Scientist: How does the starting nanobody sit on its target, the protein with UniProt accession Q9YBD5? Both chains are numbered sequentially, without an antibody scheme.

Target: MEGEGLLVRKIRSGVVIDHIPPGRAFTMLKALGLLPPRGYRWRIAVVINAESSKLGRKDILKIEGYKPRQRDLEVLGIIAPGATFNVIEDYKVVEKVKLKLPEESQGVLRCPNPTCITRKEREKAVSKMVLVSQDPPAYRCVYCGTTVMGDEIHDLISP

Starting nanobody: EVQLVESGGGVVQPGGSLRLSCAASGYWFSYNAMSWVRQAPGKGPEWVSSIYSRGGHTNYADSVKGRFTISRDNSKNTLYLQMNSLRPEDTALYYCAKDFWSWYKHDRSSQGTLVTVSS

Folding the sequences together gives this model.
């Protein structure tokens, strides 16, 4: 039966992100610019701490009508590598992507070092952070060598 | 609407201590890194310290390292700066900022708290 066994009904079009490690759904909303109140123009369903045969526990995010941008997969891959990103059209999955840590980030992850050349307004250098470890995830600034790892990487995502 | 309200400033003698607080509202405090910034009269803003959203790593300007401690309480939406061994050169308007990269701007939603270190 439609809706039976589902915490939230299927959406006609938009995005469903499944297999999100527990506790990261709101981090994703923040990174996409969809936290309330800015996100209220979207119909958004967030399932927190659902059972998952794959992860034990997971979050699920459904965003009705959302048209994904090119950088969205990069941003979301930084937050939840291994999660499943589904594009929905006419109630059907038309694209399914396994999110991954990007090997490098240009302009998406910003260097937190206040003295980095990329932080000086008169300089036109764009932040470039390169992946230096998968587990734990770690990125290093190519300009000043600052390295950030783990969940703290999420604080570096440019708004 | 984002609001950042600083408190805890005052007049203190050299070698003294103060604890600054920054009460945050209108946004998801626990999902954002936070910084302390200061501005002495007639000078530009100077970054003091930053703390990641989950309170793990902290960073300090060389001029305050070992004397100042940044902390946060995500359950109270409050950022703190414990300032010890204060010096006259620490005299400034102190304010908090909502991330790592906006520290050089004084946010209009924030008035700051004045710290004066003098005999």
């Amino acid at each position: 039966m439609e809706g039976e066994g589902l915490l939230v009904r299927k959406i006609r079009s938009g995005v469903v992100i499944d297999h999100i490690p527990p506790g990261r759904a709101f981090t994703m909303l923040k990174a996409l610019g969809l936290l309330p109140p800015r996100g209220y123009r979207w119909r958004i369903a967030v399932v927190i701490n659902a059972e998952s045969s794959k992860l034990g526990r997971k979050d699920i995010l459904k965003i009705e009508g959302y048209k994904p941008r090119q950088r969205d997969l990069e941003v979301l891959g930084i937050i939840a590598p291994g999660a499943t990103f589904n594009v929905i059209e006419d109630y059907k999955v038309v694209e399914k992507v396994k999110l991954k840590l990007p090997e490098e980030s240009q302009g998406v992850l910003r260097c937190p070092n206040p003295t980095c050349i990329t932080r000086k307004e008169r300089e036109k250098a764009v932040s470039k952070m390169v992946l230096v470890s998968q587990d734990p995830p770690a990125y290093r600034c190519v300009y000043c060598g600052t390295t950030v790892m783990g969940d703290e990487i999420h604080d570096l995502i440019s708004p | 609407e984002v609001q950042l309200v600083e408190s805890g400033g005052g007049v203190v003698q050299p070698g003294g201590s103060l604890r600054l607080s920054c009460a945050a509202s209108g946004y998801w405090f626990s999902y954002n890194a936070m910084s302390w910034v200061r501005q002495a009269p007639g000078k530009g803003p100077e970054w003091v310290s930053s703390i990641y959203s989950r309170g793990g790593h902290t960073n300090y300007a060389d001029s305050v390292k070992g004397r100042f401690t940044i902390s946060r309480d995500n359950s109270k939406n409050t950022l703190y700066l414990q300032m010890n061994s204060l010096r006259p050169e620490d005299t400034a308007l102190y304010y908090c900022a909502k991330d790592f990269w906006s520290w050089y701007k004084h946010d209009r939603s924030s008035q700051g708290t004045l710290v004066t270190v003098s005999s």

Colleague: Every structure and binding effect here is a computed estimate, plausible but unmeasured. The binder's Trp28 and Tyr31 lie against a target patch of Phe26, Thr27, Lys30 and Leu35. Its Ala33, Tyr52, Ser53, Arg54 and His57 meet an acidic helical stretch bearing target Asp151, Glu152 and Asp155. Its Trp47, Phe100, Trp101 and Trp103 cover the target's Arg110 to Pro114 loop and nearby Arg119 and Leu156.

Scientist: The first round is N32F. Binder Asn32 only grazes target Lys30. What happens?

Colleague: The mutation is predicted to be neutral, so the start remains the current lead. Phe32 rests on Lys30, but binder Trp103 loses target Pro114, perhaps cancelling the gain.

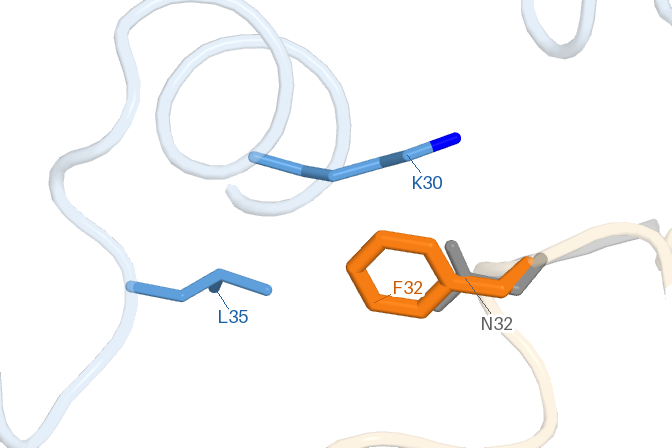
N32F is shown with the old side chain in gray, the new in orange, and target Lys30 and Leu35 in blue. Throughout, dashed lines are the polar contacts of just the one model drawn; a bond that most other predictions lack is treated as absent in the text.

Scientist: What about N32M, replacing the same asparagine beside target Lys30?

Colleague: It is predicted to bind worse and is dropped. No reliable pose emerges, so contacts cannot explain why.

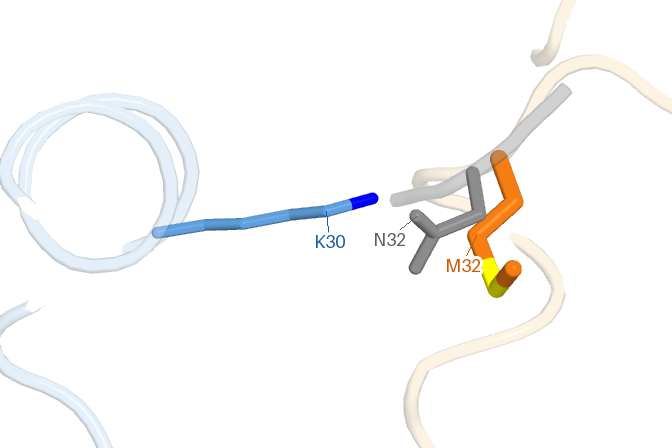
N32M is shown with target Lys30.

Scientist: And N32W in that spot?

Colleague: Predicted affinity rises, making this the current lead. Trp32 lies against both Lys30 and Leu35 of the target, although binder Tyr31 stops packing against Lys30 and binder Trp103 leaves target Pro114. The larger ring probably spans a surface that phenylalanine only partly covers.

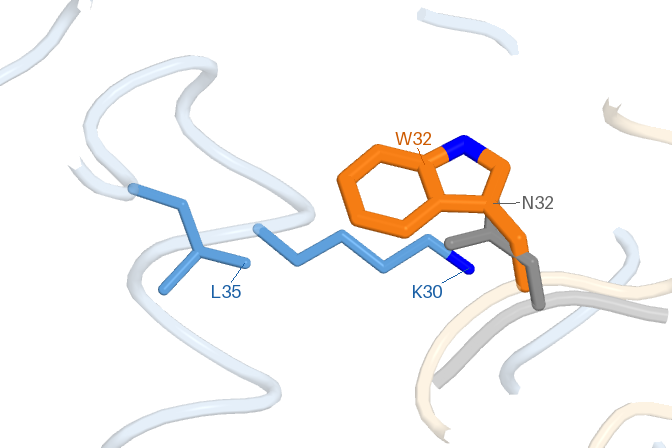
N32W is shown with target Lys30 and Leu35.

Scientist: With Trp32 in place, binder Trp28 touches target Phe26 and Leu35. How does W28Y fare?

Colleague: Computed binding goes down sharply, and Trp28 stays. The variant has no dependable pose, but tyrosine may be too small or polar for that hydrophobic patch.

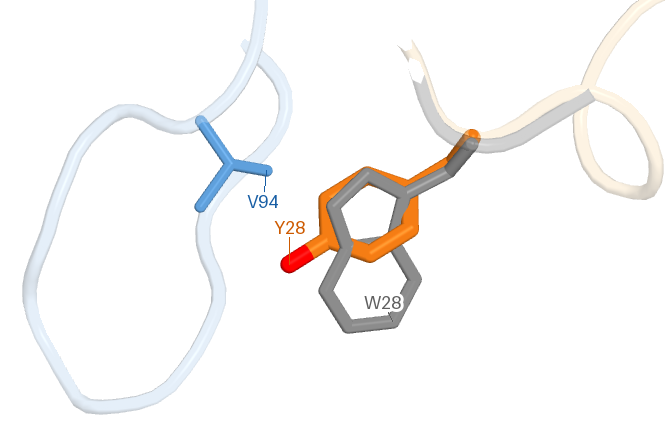
W28Y is shown with target Val94, the old binder overlaid on the new pose.

Scientist: Binder Asn59 has no consistent contact with the target. What does N59F do?

Colleague: Predicted binding is about the same, so the current lead stands. Phe59 only brushes target Pro112. Gains elsewhere, including a hydrogen bond from binder Trp28 to the target's Pro36 backbone, may offset losses such as binder Arg54's salt bridge to target Asp151.

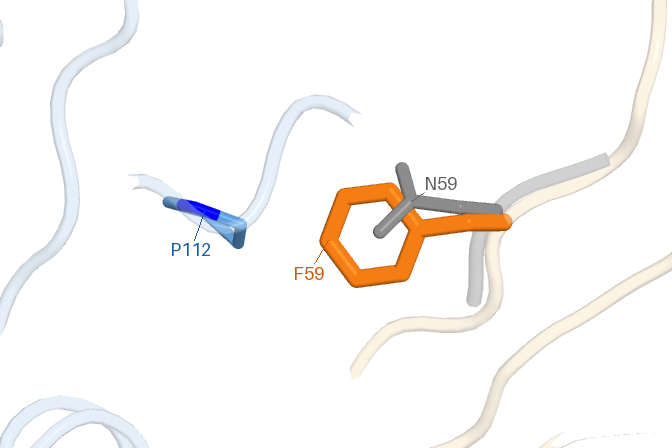
N59F is shown with target Pro112.

Scientist: And N59Q, which lengthens that unengaged amide?

Colleague: It is predicted to be neutral and is not kept. Gln59 skims target Pro112 and Asn113, probably too lightly to matter. Binder Tyr104 gains a hydrogen bond to target Arg110, while binder Trp32 loses target Leu35.

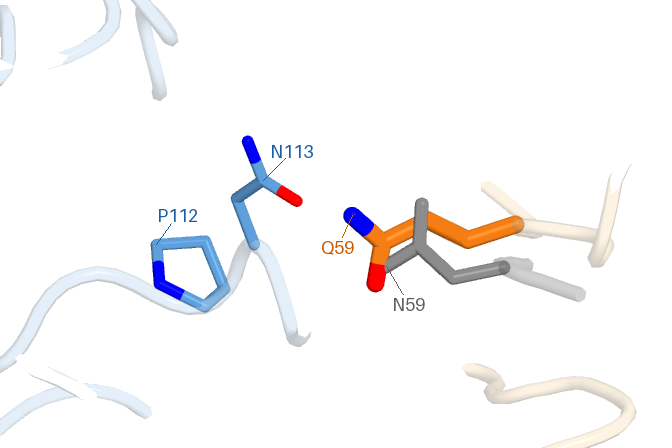
N59Q is shown with target Pro112 and Asn113.

Scientist: How about N59M at the same position?

Colleague: That is predicted to bind better and joins N32W in the current lead. Met59 settles against target Pro112, and binder Phe100 adds contact with target Asp155. A flexible, nonpolar chain seems to fit the proline more closely than a rigid ring or an amide does.

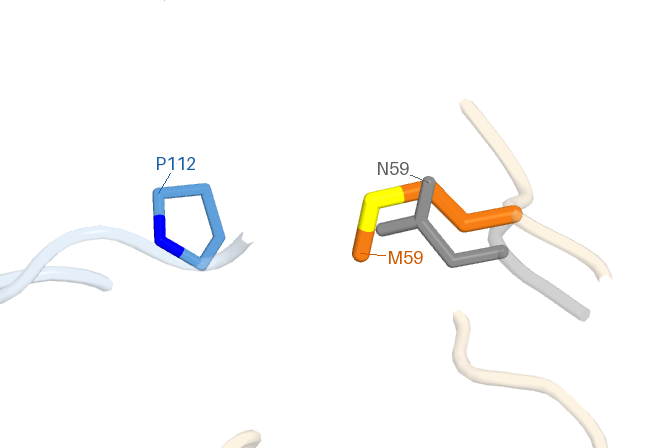
N59M is shown with target Pro112.

Scientist: Binder Tyr52 lies across target Val148, Glu152 and Asp155. What comes of Y52Q?

Colleague: Predicted affinity falls steeply, so the tyrosine is retained. The pose becomes uncertain, possibly because glutamine cannot replace the ring's broad packing surface.

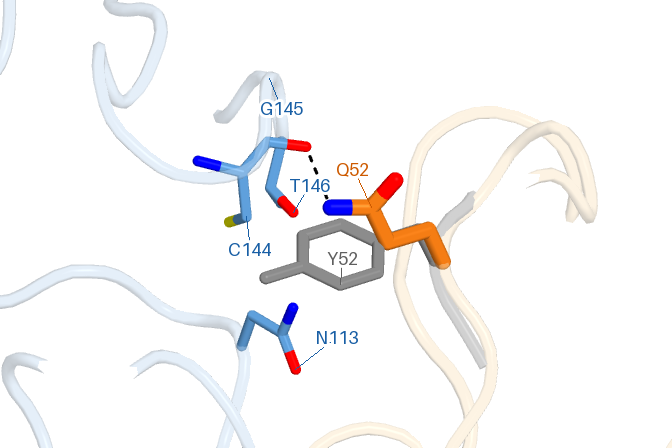
Y52Q is shown with target Asn113, Cys144, Gly145 and Thr146, the old binder overlaid on the new pose.

Scientist: And Y52N, replacing that same ring?

Colleague: It is predicted to bind far worse, leaving the current lead unchanged. Again there is no trustworthy pose. Together, the two amides suggest that hydrogen-bonding ability cannot substitute for aromatic bulk here.

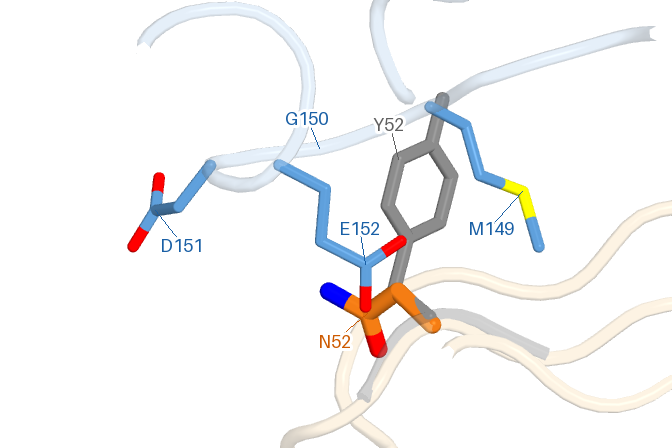
Y52N is shown with target Met149, Gly150, Asp151 and Glu152, the old binder overlaid on the new pose.

Scientist: The next round is Y104E. Binder Tyr104 makes glancing contact with target Arg119 and Glu121. What is the result?

Colleague: Computed binding goes up, and Y104E is carried into the current lead. Glu104 forms salt bridges with target Arg110 and Arg119. Its negative charge likely makes use of a basic patch that the tyrosine hardly engaged.

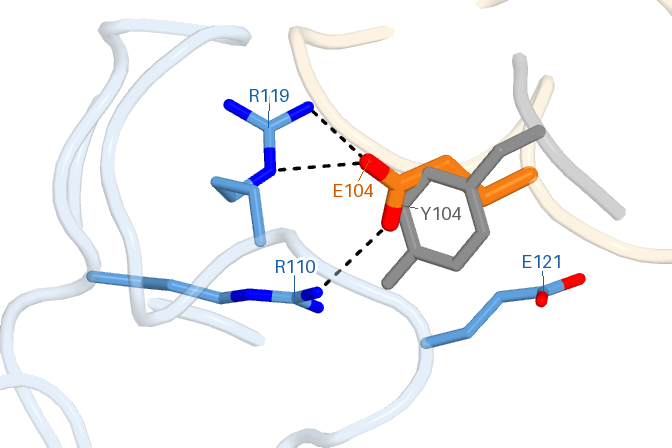
Y104E is shown with target Arg110, Arg119 and Glu121.

Scientist: Binder Ala33 sits against target Asp155. What about A33T?

Colleague: It is predicted to be strongly deleterious, so alanine stays. The binder cannot be placed with confidence. A branched side chain may crowd a spot that only has room for a methyl group.

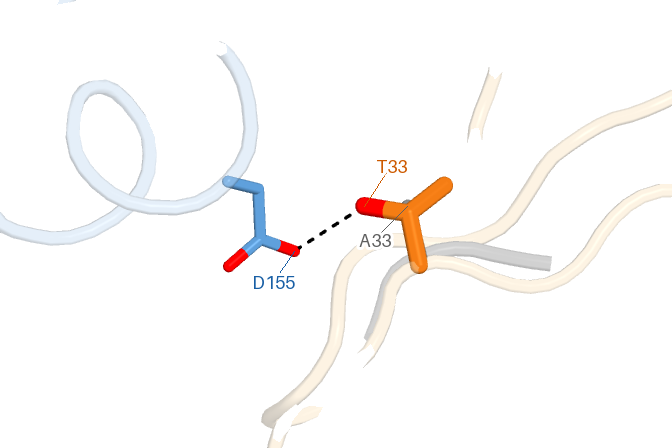
A33T is shown with target Asp155.

Scientist: Binder His57 presses against target Glu152 and hydrogen-bonds to it through both backbone and side chain. What does H57D do?

Colleague: Computed binding goes down a long way, and the mutation is rejected. No reliable pose is available, but repulsion between the aspartate and the acidic helix is a plausible cause.

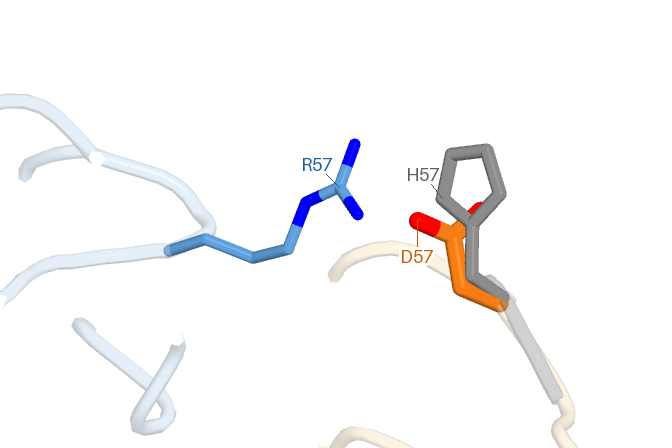
H57D is shown with the target's Arg57, the old binder overlaid on the new pose.

Scientist: Binder Ser53 hydrogen-bonds to target Asp155, also through backbone and side chain. How does S53H compare?

Colleague: Predicted affinity probably falls, though this is less certain, and serine stays. His53 preserves those bonds and leans on target Asp151 and Asp155, while binder Ala33 and Trp101 gain contacts. However, binder Arg54 stops packing against Asp151, and binder Lys98 comes near target Arg38, a like charge. Those costs may outweigh the additions.

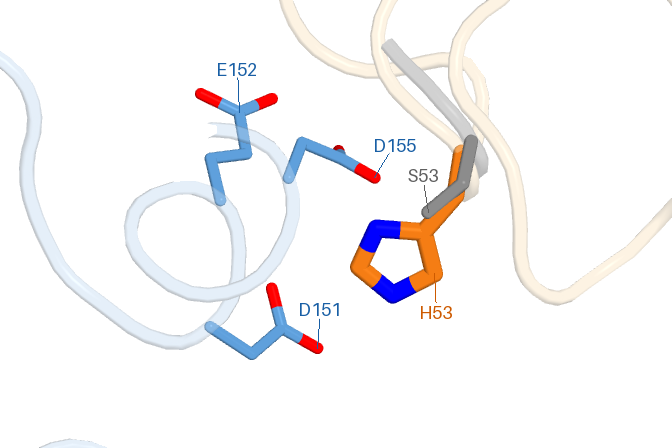
S53H is shown with target Asp151, Glu152 and Asp155.

Scientist: And H57F, replacing the histidine bonded to target Glu152?

Colleague: It is predicted to bind worse, so the current lead holds. Phe57 still touches Glu152, but the hydrogen bonds are gone. Binder Glu1 and Trp32 pick up target Pro37 and Pro159, respectively, and binder Lys98 again approaches target Arg38. Taken with H57D, this suggests that the position needs a hydrogen-bond donor.

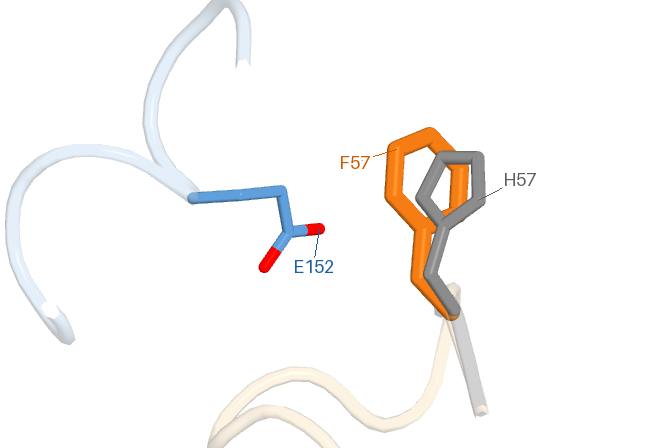
H57F is shown with target Glu152.

Scientist: Which design ranks best overall?

Colleague: N32W/N59M/Y104E, which has a confidently modelled interface and is predicted to bind far better than the start.

Its sequence is: EVQLVESGGGVVQPGGSLRLSCAASGYWFSYWAMSWVRQAPGKGPEWVSSIYSRGGHTMYADSVKGRFTISRDNSKNTLYLQMNSLRPEDTALYYCAKDFWSWEKHDRSSQGTLVTVSS

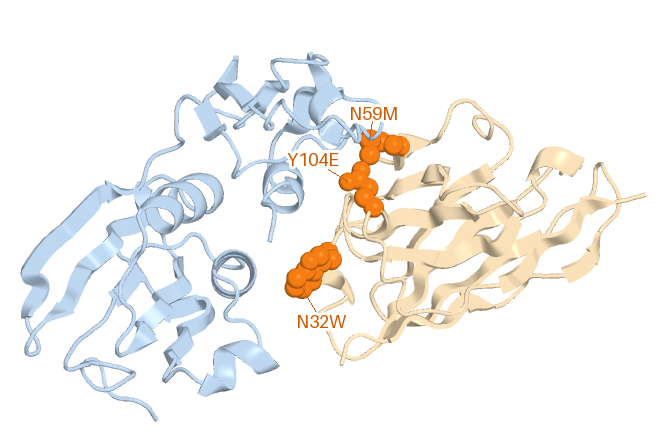
The whole final complex is shown with the target in pale blue, the binder in pale orange, and the N32W/N59M/Y104E side chains as orange spheres.

Scientist: So what does this target want from a binder?

Colleague: At the target's Phe26, Lys30 and Leu35 patch, the predictions favor large aromatic surfaces, with tryptophan at binder positions 28 and 32. Around the target loop, they favor flexible, nonpolar binder Met59 against Pro112, and acidic binder Glu104 beside target Arg110 and Arg119. Along the acidic helix, they favor the binder's small Ala33, aromatic Tyr52, hydrogen-bonding His57 and, less certainly, compact Ser53. Binder Tyr31, Trp47, Arg54, Phe100 and Trp101 also form the modelled interface, though no round varies them.

The predictions argue against shrinking the binder's aromatics at 28 or 52, placing methionine at 32, adding bulk at 33 or probably 53, and putting an acid or a nonpolar ring at 57.